A phenylalanine on a loop was the landmark of this site, with the framework of a nanobody gathered around it. It belonged to our target, a non-specific lipid-transfer protein from the walnut family, Juglandaceae.

The target's sequence was: MERKTNLMAFGLMMMLLILSATTARADLCQDALKSLMPCFAFLTGFSPPPPNAGCCQGAQDVLNKATTSADRKALCVCFKNVIGQGGILPDRAEQLPELCNVKTPVPIRSDVDCDKL

The starting nanobody was: EVQLLESGGGLVQPGGSLRLSCAASGFTYGYLWMSWVRQAPGKGPEWVSGIDDETGKTYYARSVEGRFTISRDNSKNTLYLQMNSLRAEDTAVYYCAKFQIIKVGGIVILPVHRGQGTLVTVSS

This is the structural model for those sequences.
Amino acid sequence: MERKTNLMAFGLMMMLLILSATTARADLCQDALKSLMPCFAFLTGFSPPPPNAGCCQGAQDVLNKATTSADRKALCVCFKNVIGQGGILPDRAEQLPELCNVKTPVPIRSDVDCDKL
Amino acid sequence: EVQLLESGGGLVQPGGSLRLSCAASGFTYGYLWMSWVRQAPGKGPEWVSGIDDETGKTYYARSVEGRFTISRDNSKNTLYLQMNSLRAEDTAVYYCAKFQIIKVGGIVILPVHRGQGTLVTVSS
């Protein structure tokens, strides 16, 4: 009985920790996408290269927020899922860091393994 | 379900003015970015202007800066583009687009909507 009770308490604690981590990553994702909103015309193909200055500043702001390995993994998952929803041109997403002169350790592709960051 | 309906296009002489409207139907949730995009006949699309609904910050392509003004009336759920000093190269079909960021639990969704457009012709 005590072992079952301890296992259920451990399982609930792990579930609460997973939910909390998921919520924190979703908040980082939302904040990153807000910073990248000036990029959406470029990313969807509605404007030609290069991205505008507001877009490139937003990209730098996102990089400045990604200070830990967990942040980088969360952003990787965020970008992978958003690109997978369609509407964003994958080639443009991949080119964005270079076109904005932003060095990022977070790959912007739908086919990336985010656990290997 | 969200629908976007552009209006206010037409034929205008160079130097003239038009005001485009984009009426959005339905409820809007989450953070909102709205934008005008144009496509001239036989050419690719060109971003024109955008507005961040949360901050009210506006953005313009260099080709239209100083001549066009984007604005939004949240009480009518309507986006506007005031176009002044129009030139022949402004001739295009103008589309409004709506980008939303919606958070549902731990999942972020990015819905994108676009209207059917309104034609602006600038000609003598």
């Amino acid at each position: 009985m005590e072992r079952k009770t301890n296992l259920m308490a451990f399982g609930l604690m792990m579930m609460l920790l997973i939910l909390s981590a998921t919520t924190a990553r979703a908040d980082l994702c939302q904040d990153a996408l807000k910073s990248l909103m000036p990029c959406f015309a470029f990313l969807t193909g509605f404007s030609p290269p290069p991205p505008n200055a507001g877009c490139c500043q937003g990209a730098q702001d996102v990089l400045n927020k990604a200070t830990t390995s967990a942040d980088r993994k969360a952003l990787c998952v965020c970008f992978k899922n958003v690109i997978g929803q369609g509407g964003i041109l994958p080639d443009r997403a991949e080119q964005l860091p270079e076109l904005c002169n932003v060095k990022t350790p977070v790959p912007i592709r739908s086919d990336v393994d985010c656990d290997k960051l | 379900e969200v629908q976007l309906l552009e209006s206010g296009g037409g034929l205008v002489q160079p130097g003239g003015s038009l005001r485009l409207s984009c009426a959005a139907s339905g409820f809007t949730y989450g953070y909102l970015w709205m934008s005008w995009v144009r496509q001239a006949p036989g050419k690719g699309p060109e971003w024109v202007s955008g507005i961040d609904d949360e901050t009210g910050k506006t953005y313009y392509a260099r080709s239209v800066e100083g001549r066009f003004t984007i604005s939004r009336d949240n009480s009518k759920n309507t986006l506007y583009l005031q176009m002044n000093s129009l030139r022949a190269e402004d001739t295009a079909v103008y589309y409004c687009a709506k980008f939303q960021i919606i958070k549902v639990g731990g999942i972020v969704i990015l819905p994108v909507h676009r209207g059917q457009g309104t034609l602006v012709t600038v000609s003598s």

Every structure and binding outcome in this ranked series was computed rather than measured. Residues were numbered sequentially along each chain, not by an antibody scheme.

That phenylalanine, target F46, lay against binder V37, P45 and R114. Nearby, the binder's CDR1 and CDR3 loops covered the target's helices, while E54 in CDR2 formed a salt bridge with target K34.

We began in CDR3 with I101->V, which, per the model, probably impaired recognition of the target. Isoleucine had rested against target Q30, L33, K34 and M37, and valine gave no reliable bound structure. Being a carbon shorter, it may have reached that helix less well. The start remained the working design.

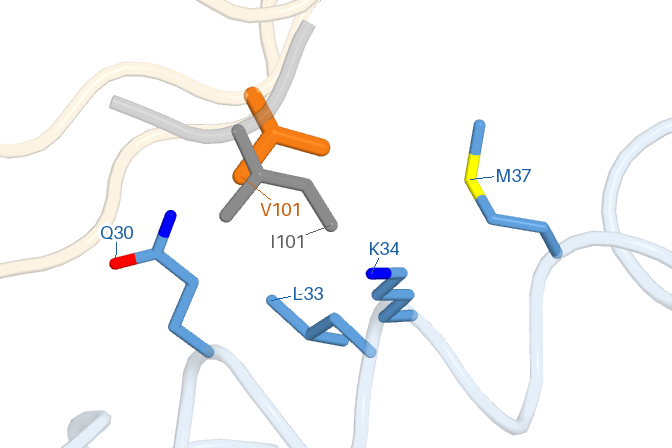
Binder edit I101->V beside target Q30, L33, K34 and M37, with the old side chain gray, the new one orange and the target's residues blue. Only one of the repeated predictions is pictured each time, with dashes for its possible hydrogen bonds; the text counts only contacts that most of the models share.

At the same position came I101->Y, and its predicted affinity seemed lower than the working design's. This mutant could not be placed with confidence either. With both a smaller and a larger residue faring worse, the helix plausibly suited isoleucine's size and shape, and I101 stayed.

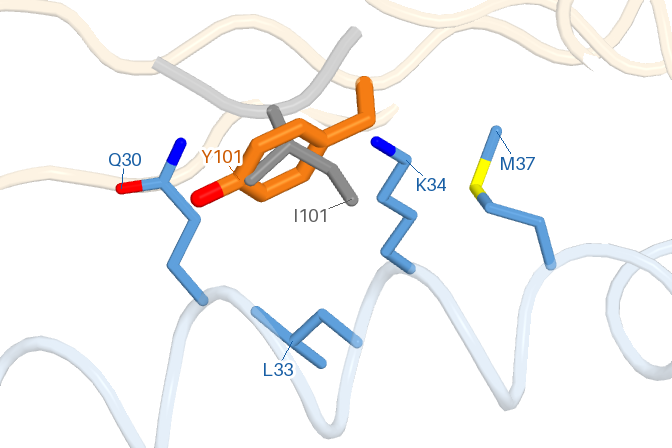
Binder edit I101->Y beside target Q30, L33, K34 and M37.

Further along CDR3, with K103->I, affinity in silico improved over the working design. Lysine had touched target A26 and formed a salt bridge with D27. Isoleucine gave up the bridge and lay against target A26, C29 and Q30, while binder V108 shifted toward target N81 and V82. Exposed salt bridges compete with water, so nonpolar packing may have been worth more. I103 was carried forward.

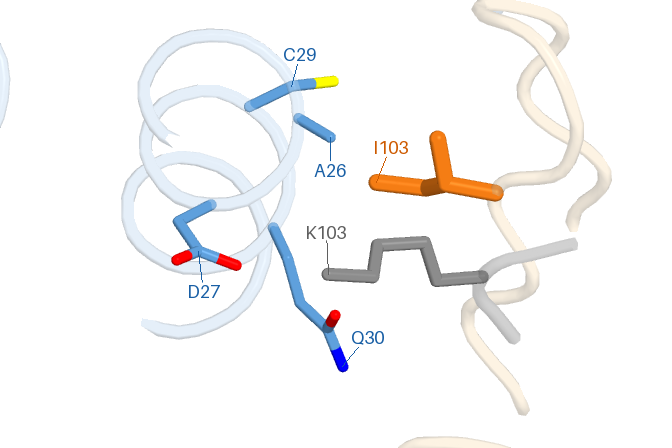
Binder edit K103->I beside target A26, D27, C29 and Q30.

The next mutant combined Y31->S in CDR1 with I101->Y and V112->W in CDR3, and the model suggested severely impaired recognition. Beforehand, Y31 had met target K34, I101 had met L33, K34 and M37, and V112 had grazed G86. Afterward there was no dependable complex. I101->Y had already hurt alone, but the blame for this larger loss could not be divided. All three were dropped.

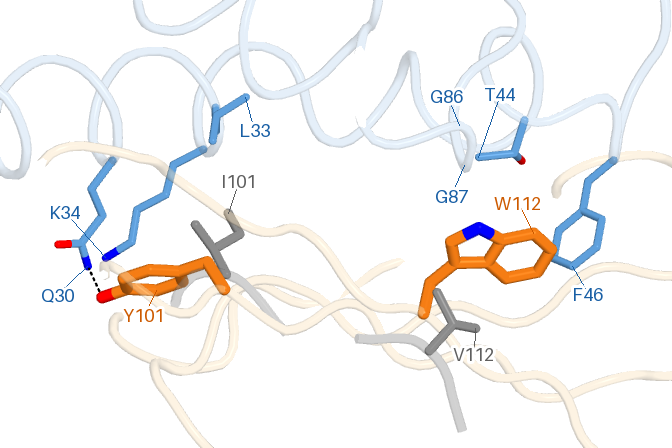
Binder edits I101->Y and V112->W among target Q30, L33, K34, T44, F46 and G86.

With I109->T in CDR3, predicted affinity seemed about the same as the working design's. Either residue only brushed target Q85, though neighboring binder L110 lost its packing there. A side chain so little involved could apparently turn polar at little cost. I109 was retained.

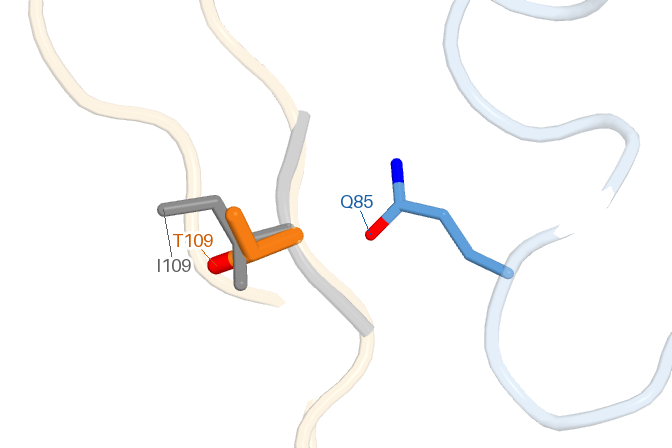
Binder edit I109->T beside target Q85.

Next door, with L110->I, affinity in silico declined sharply. Leucine had nestled against target V82 and Q85, with a backbone hydrogen bond to Q85, whereas the mutant had no convincing placement. These side chains are isomers, so moving the branch closer to the backbone probably spoiled the fit. Leucine stayed.

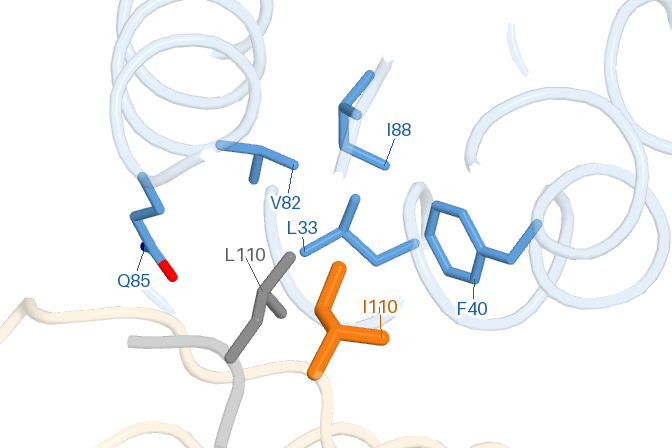
Binder edit L110->I among target L33, F40, V82, Q85 and I88.

Then came L110->Q, which, per the model, probably did great harm to recognition and was set aside. No trustworthy structure emerged, but a likely reason was that a polar amide made a poor substitute for leucine against nonpolar target V82.

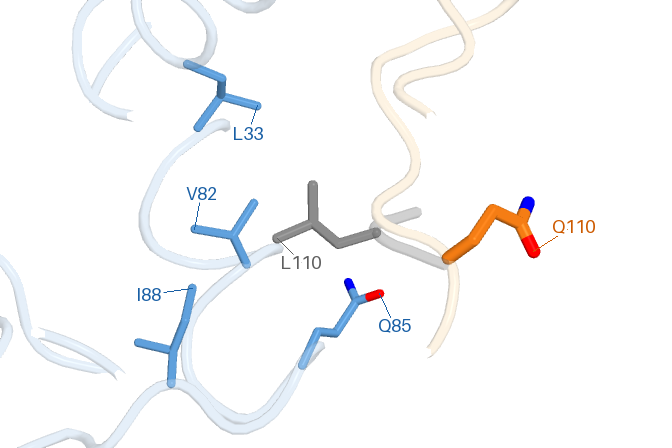
Binder edit L110->Q, laid onto the earlier design's pose, near target L33, V82, Q85 and I88.

For L110->K, predicted affinity seemed far lower than the working design's. Again the complex was too uncertain to read. Lysine has a long hydrocarbon stem, but its charged tip would presumably have been costly to bury near target V82. L110 remained.

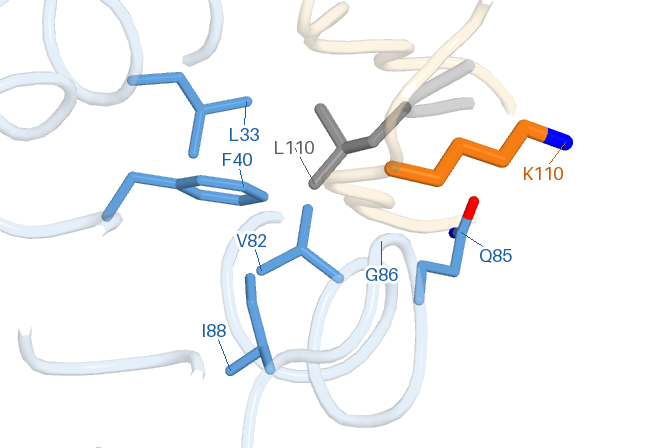
Binder edit L110->K, laid onto the earlier design's pose, near target L33, F40, V82, Q85 and I88.

Over in CDR1, with W33->F, computed affinity rose above the working design's. Both rings lay on target M37 and P38, so the differences appeared elsewhere. Binder A97 gained target F46, binder F99 gained A41, and binder W47 traded F46 for N52, while some CDR3 contacts lapsed. The smaller ring may have let the nanobody settle differently. F33 joined the working design.

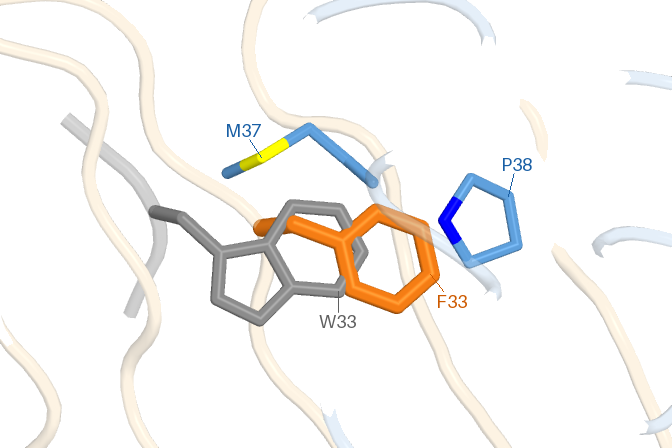
Binder edit W33->F beside target M37 and P38.

Back in CDR3, I102->P probably impaired recognition badly, according to the model, and was dropped. Isoleucine had made no lasting contact with the target, and the mutant yielded no reliable complex, so contacts offered no explanation. Proline restricts the backbone and lacks an amide hydrogen, which may have distorted the loop between binder I101 and I103.

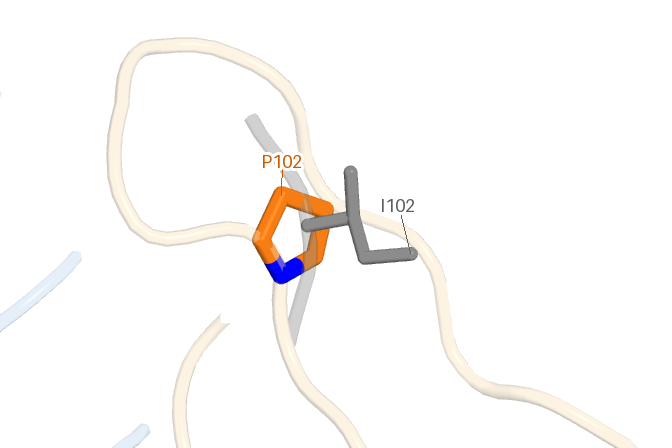
Binder edit I102->P, with no target residue close enough to be drawn.

With Y31->R in CDR1, predicted affinity appeared far below the working design's. Tyrosine had leaned on target K34 and M37, while the arginine mutant could not be positioned with confidence. Losing the ring and bringing a positive charge toward that lysine could both have mattered. Y31 stayed.

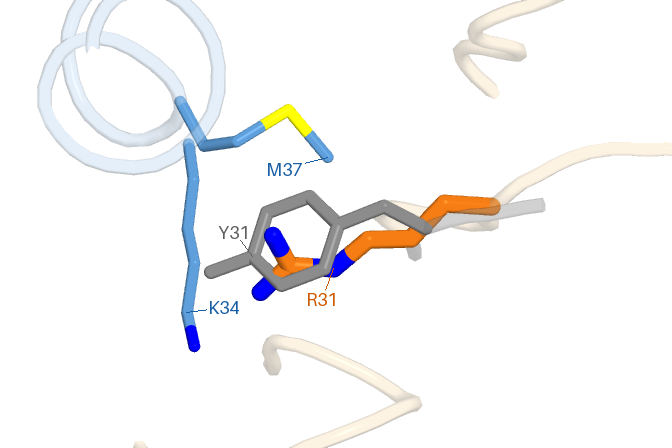
Binder edit Y31->R beside target K34 and M37.

With L110->Y in CDR3, affinity in silico fell steeply. By now leucine lay against target F40, V82 and I88. Tyrosine kept those partners but exchanged the backbone hydrogen bond with target Q85 for a bond to the backbone of V82, and binder I101 lost target K34. The ring may have been too bulky, consistent with a patch fitted to leucine, which was kept.

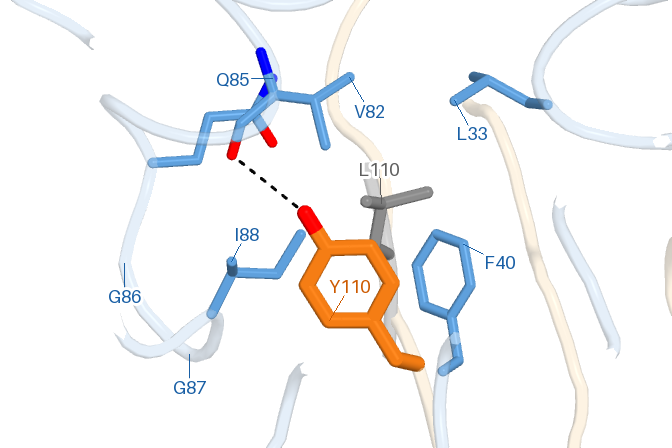
Binder edit L110->Y among target L33, F40, V82, Q85 and I88.

Also in CDR3, Q100->D was modelled as probably weakening recognition greatly. Glutamine had only skimmed target M37, aspartate made no steady contact, and binder I103 regained target C29. Such small shifts did not explain the loss, though the new charge might have unsettled the loop. Q100 remained.

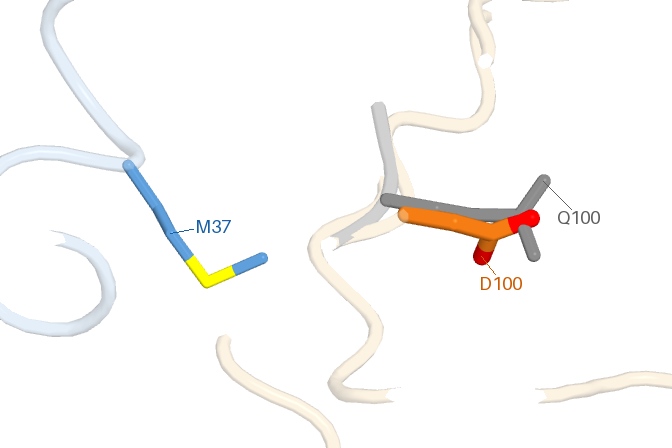
Binder edit Q100->D beside target M37.

For G106->M, in the same loop, predicted affinity seemed much lower than the working design's. Glycine had no persistent target contact, methionine just reached target N81, and binder I101 slipped off target K34. Perhaps the loop needed glycine's backbone freedom in order to turn. The edit was discarded.

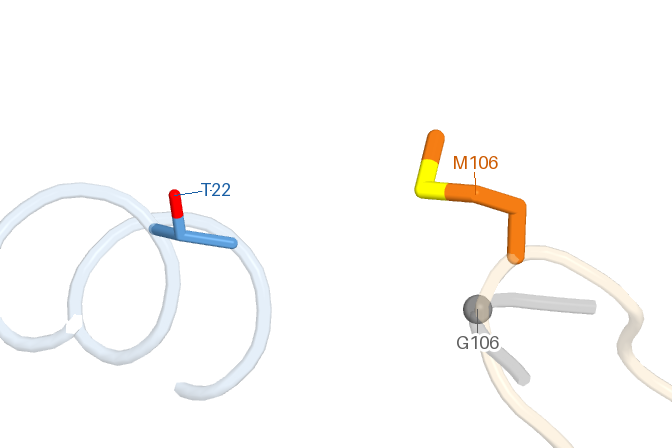
Binder edit G106->M with target T22.

Another mutant combined V108->I, I109->M and P111->R in CDR3, and its affinity in silico improved over the working design. I108 kept valine's contact with target V82 and backbone hydrogen bond to Q85, and also reached L33. M109 still only grazed target Q85, and R111, like the proline, had no steady partner. Elsewhere, binder V37 and W47 gained target S47, binder F99 gained T44, and binder I101 lost K34. Fuller packing at 108 was a plausible reason, but no edit was tested alone. All three were carried forward.

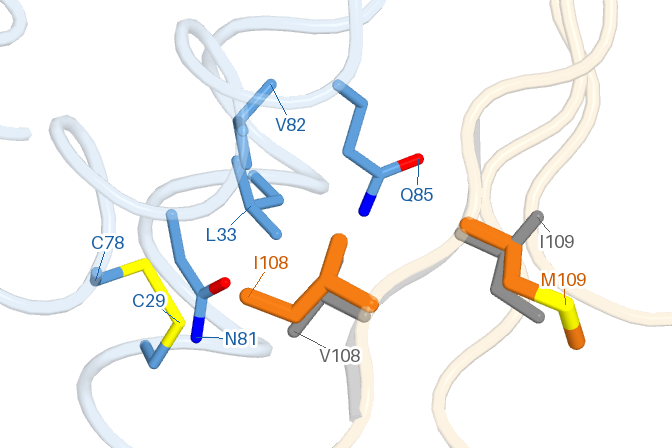
Binder edits V108->I and I109->M among target C29, L33, C78, N81, V82 and Q85.

S35->M in CDR1, together with F99->H and I108->L in CDR3, probably impaired recognition severely, per the model. F99 had spanned target F40, A41, T44 and F46, whereas histidine held only F40. L108 kept isoleucine's contacts, and M35 brushed target A41 but no longer F46. Binder V37 and Y95 also lost target S47 and F46, respectively. The smaller, more polar ring was a natural suspect, though it was not isolated. None of these edits was kept.

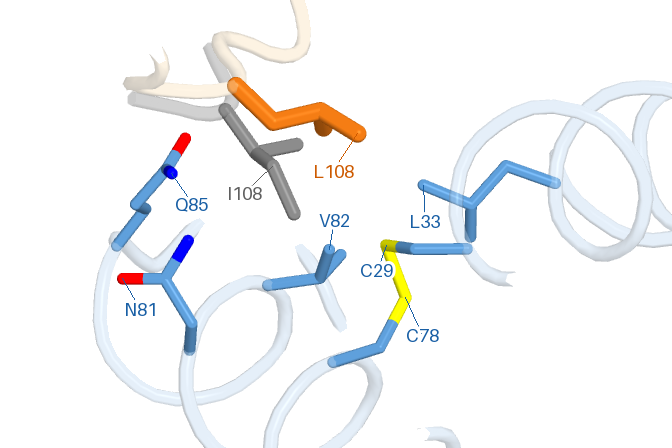
Binder edit I108->L among target C29, L33, C78, N81, V82 and Q85.

The best design overall therefore carried W33->F, K103->I, V108->I, I109->M and P111->R. It was predicted to bind far better than the start, with moderate confidence in its interface.

Its sequence was: EVQLLESGGGLVQPGGSLRLSCAASGFTYGYLFMSWVRQAPGKGPEWVSGIDDETGKTYYARSVEGRFTISRDNSKNTLYLQMNSLRAEDTAVYYCAKFQIIIVGGIIMLRVHRGQGTLVTVSS

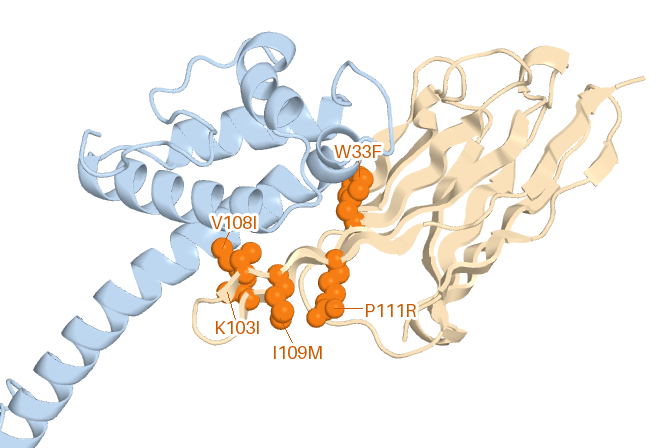
The whole final complex, with the target pale blue, the binder pale orange and the side chains that differ from the start as orange spheres.

So what did this target want from a binder? The predictions favored closely fitted nonpolar side chains along its helices: isoleucine at binder 101 against target M37 and F40, isoleucine over lysine at 103 beside target Q30, and leucine at 110 against target F40 and I88. Isoleucine at 108, against target L33 and V82, was favored as part of a combination. The best model also had aromatic rings at binder 31, 33 and 99, with phenylalanine preferred to tryptophan at 33. It retained the framework cradle around target F46 and the salt bridge from binder E54 to target K34, though neither was directly tested.

The predictions argued against resizing binder 101, replacing leucine at 110 even with its isomer, or putting arginine at 31. They also disfavored aspartate at 100, proline at 102 and methionine at 106, positions that hardly met the target but may have held CDR3 in shape.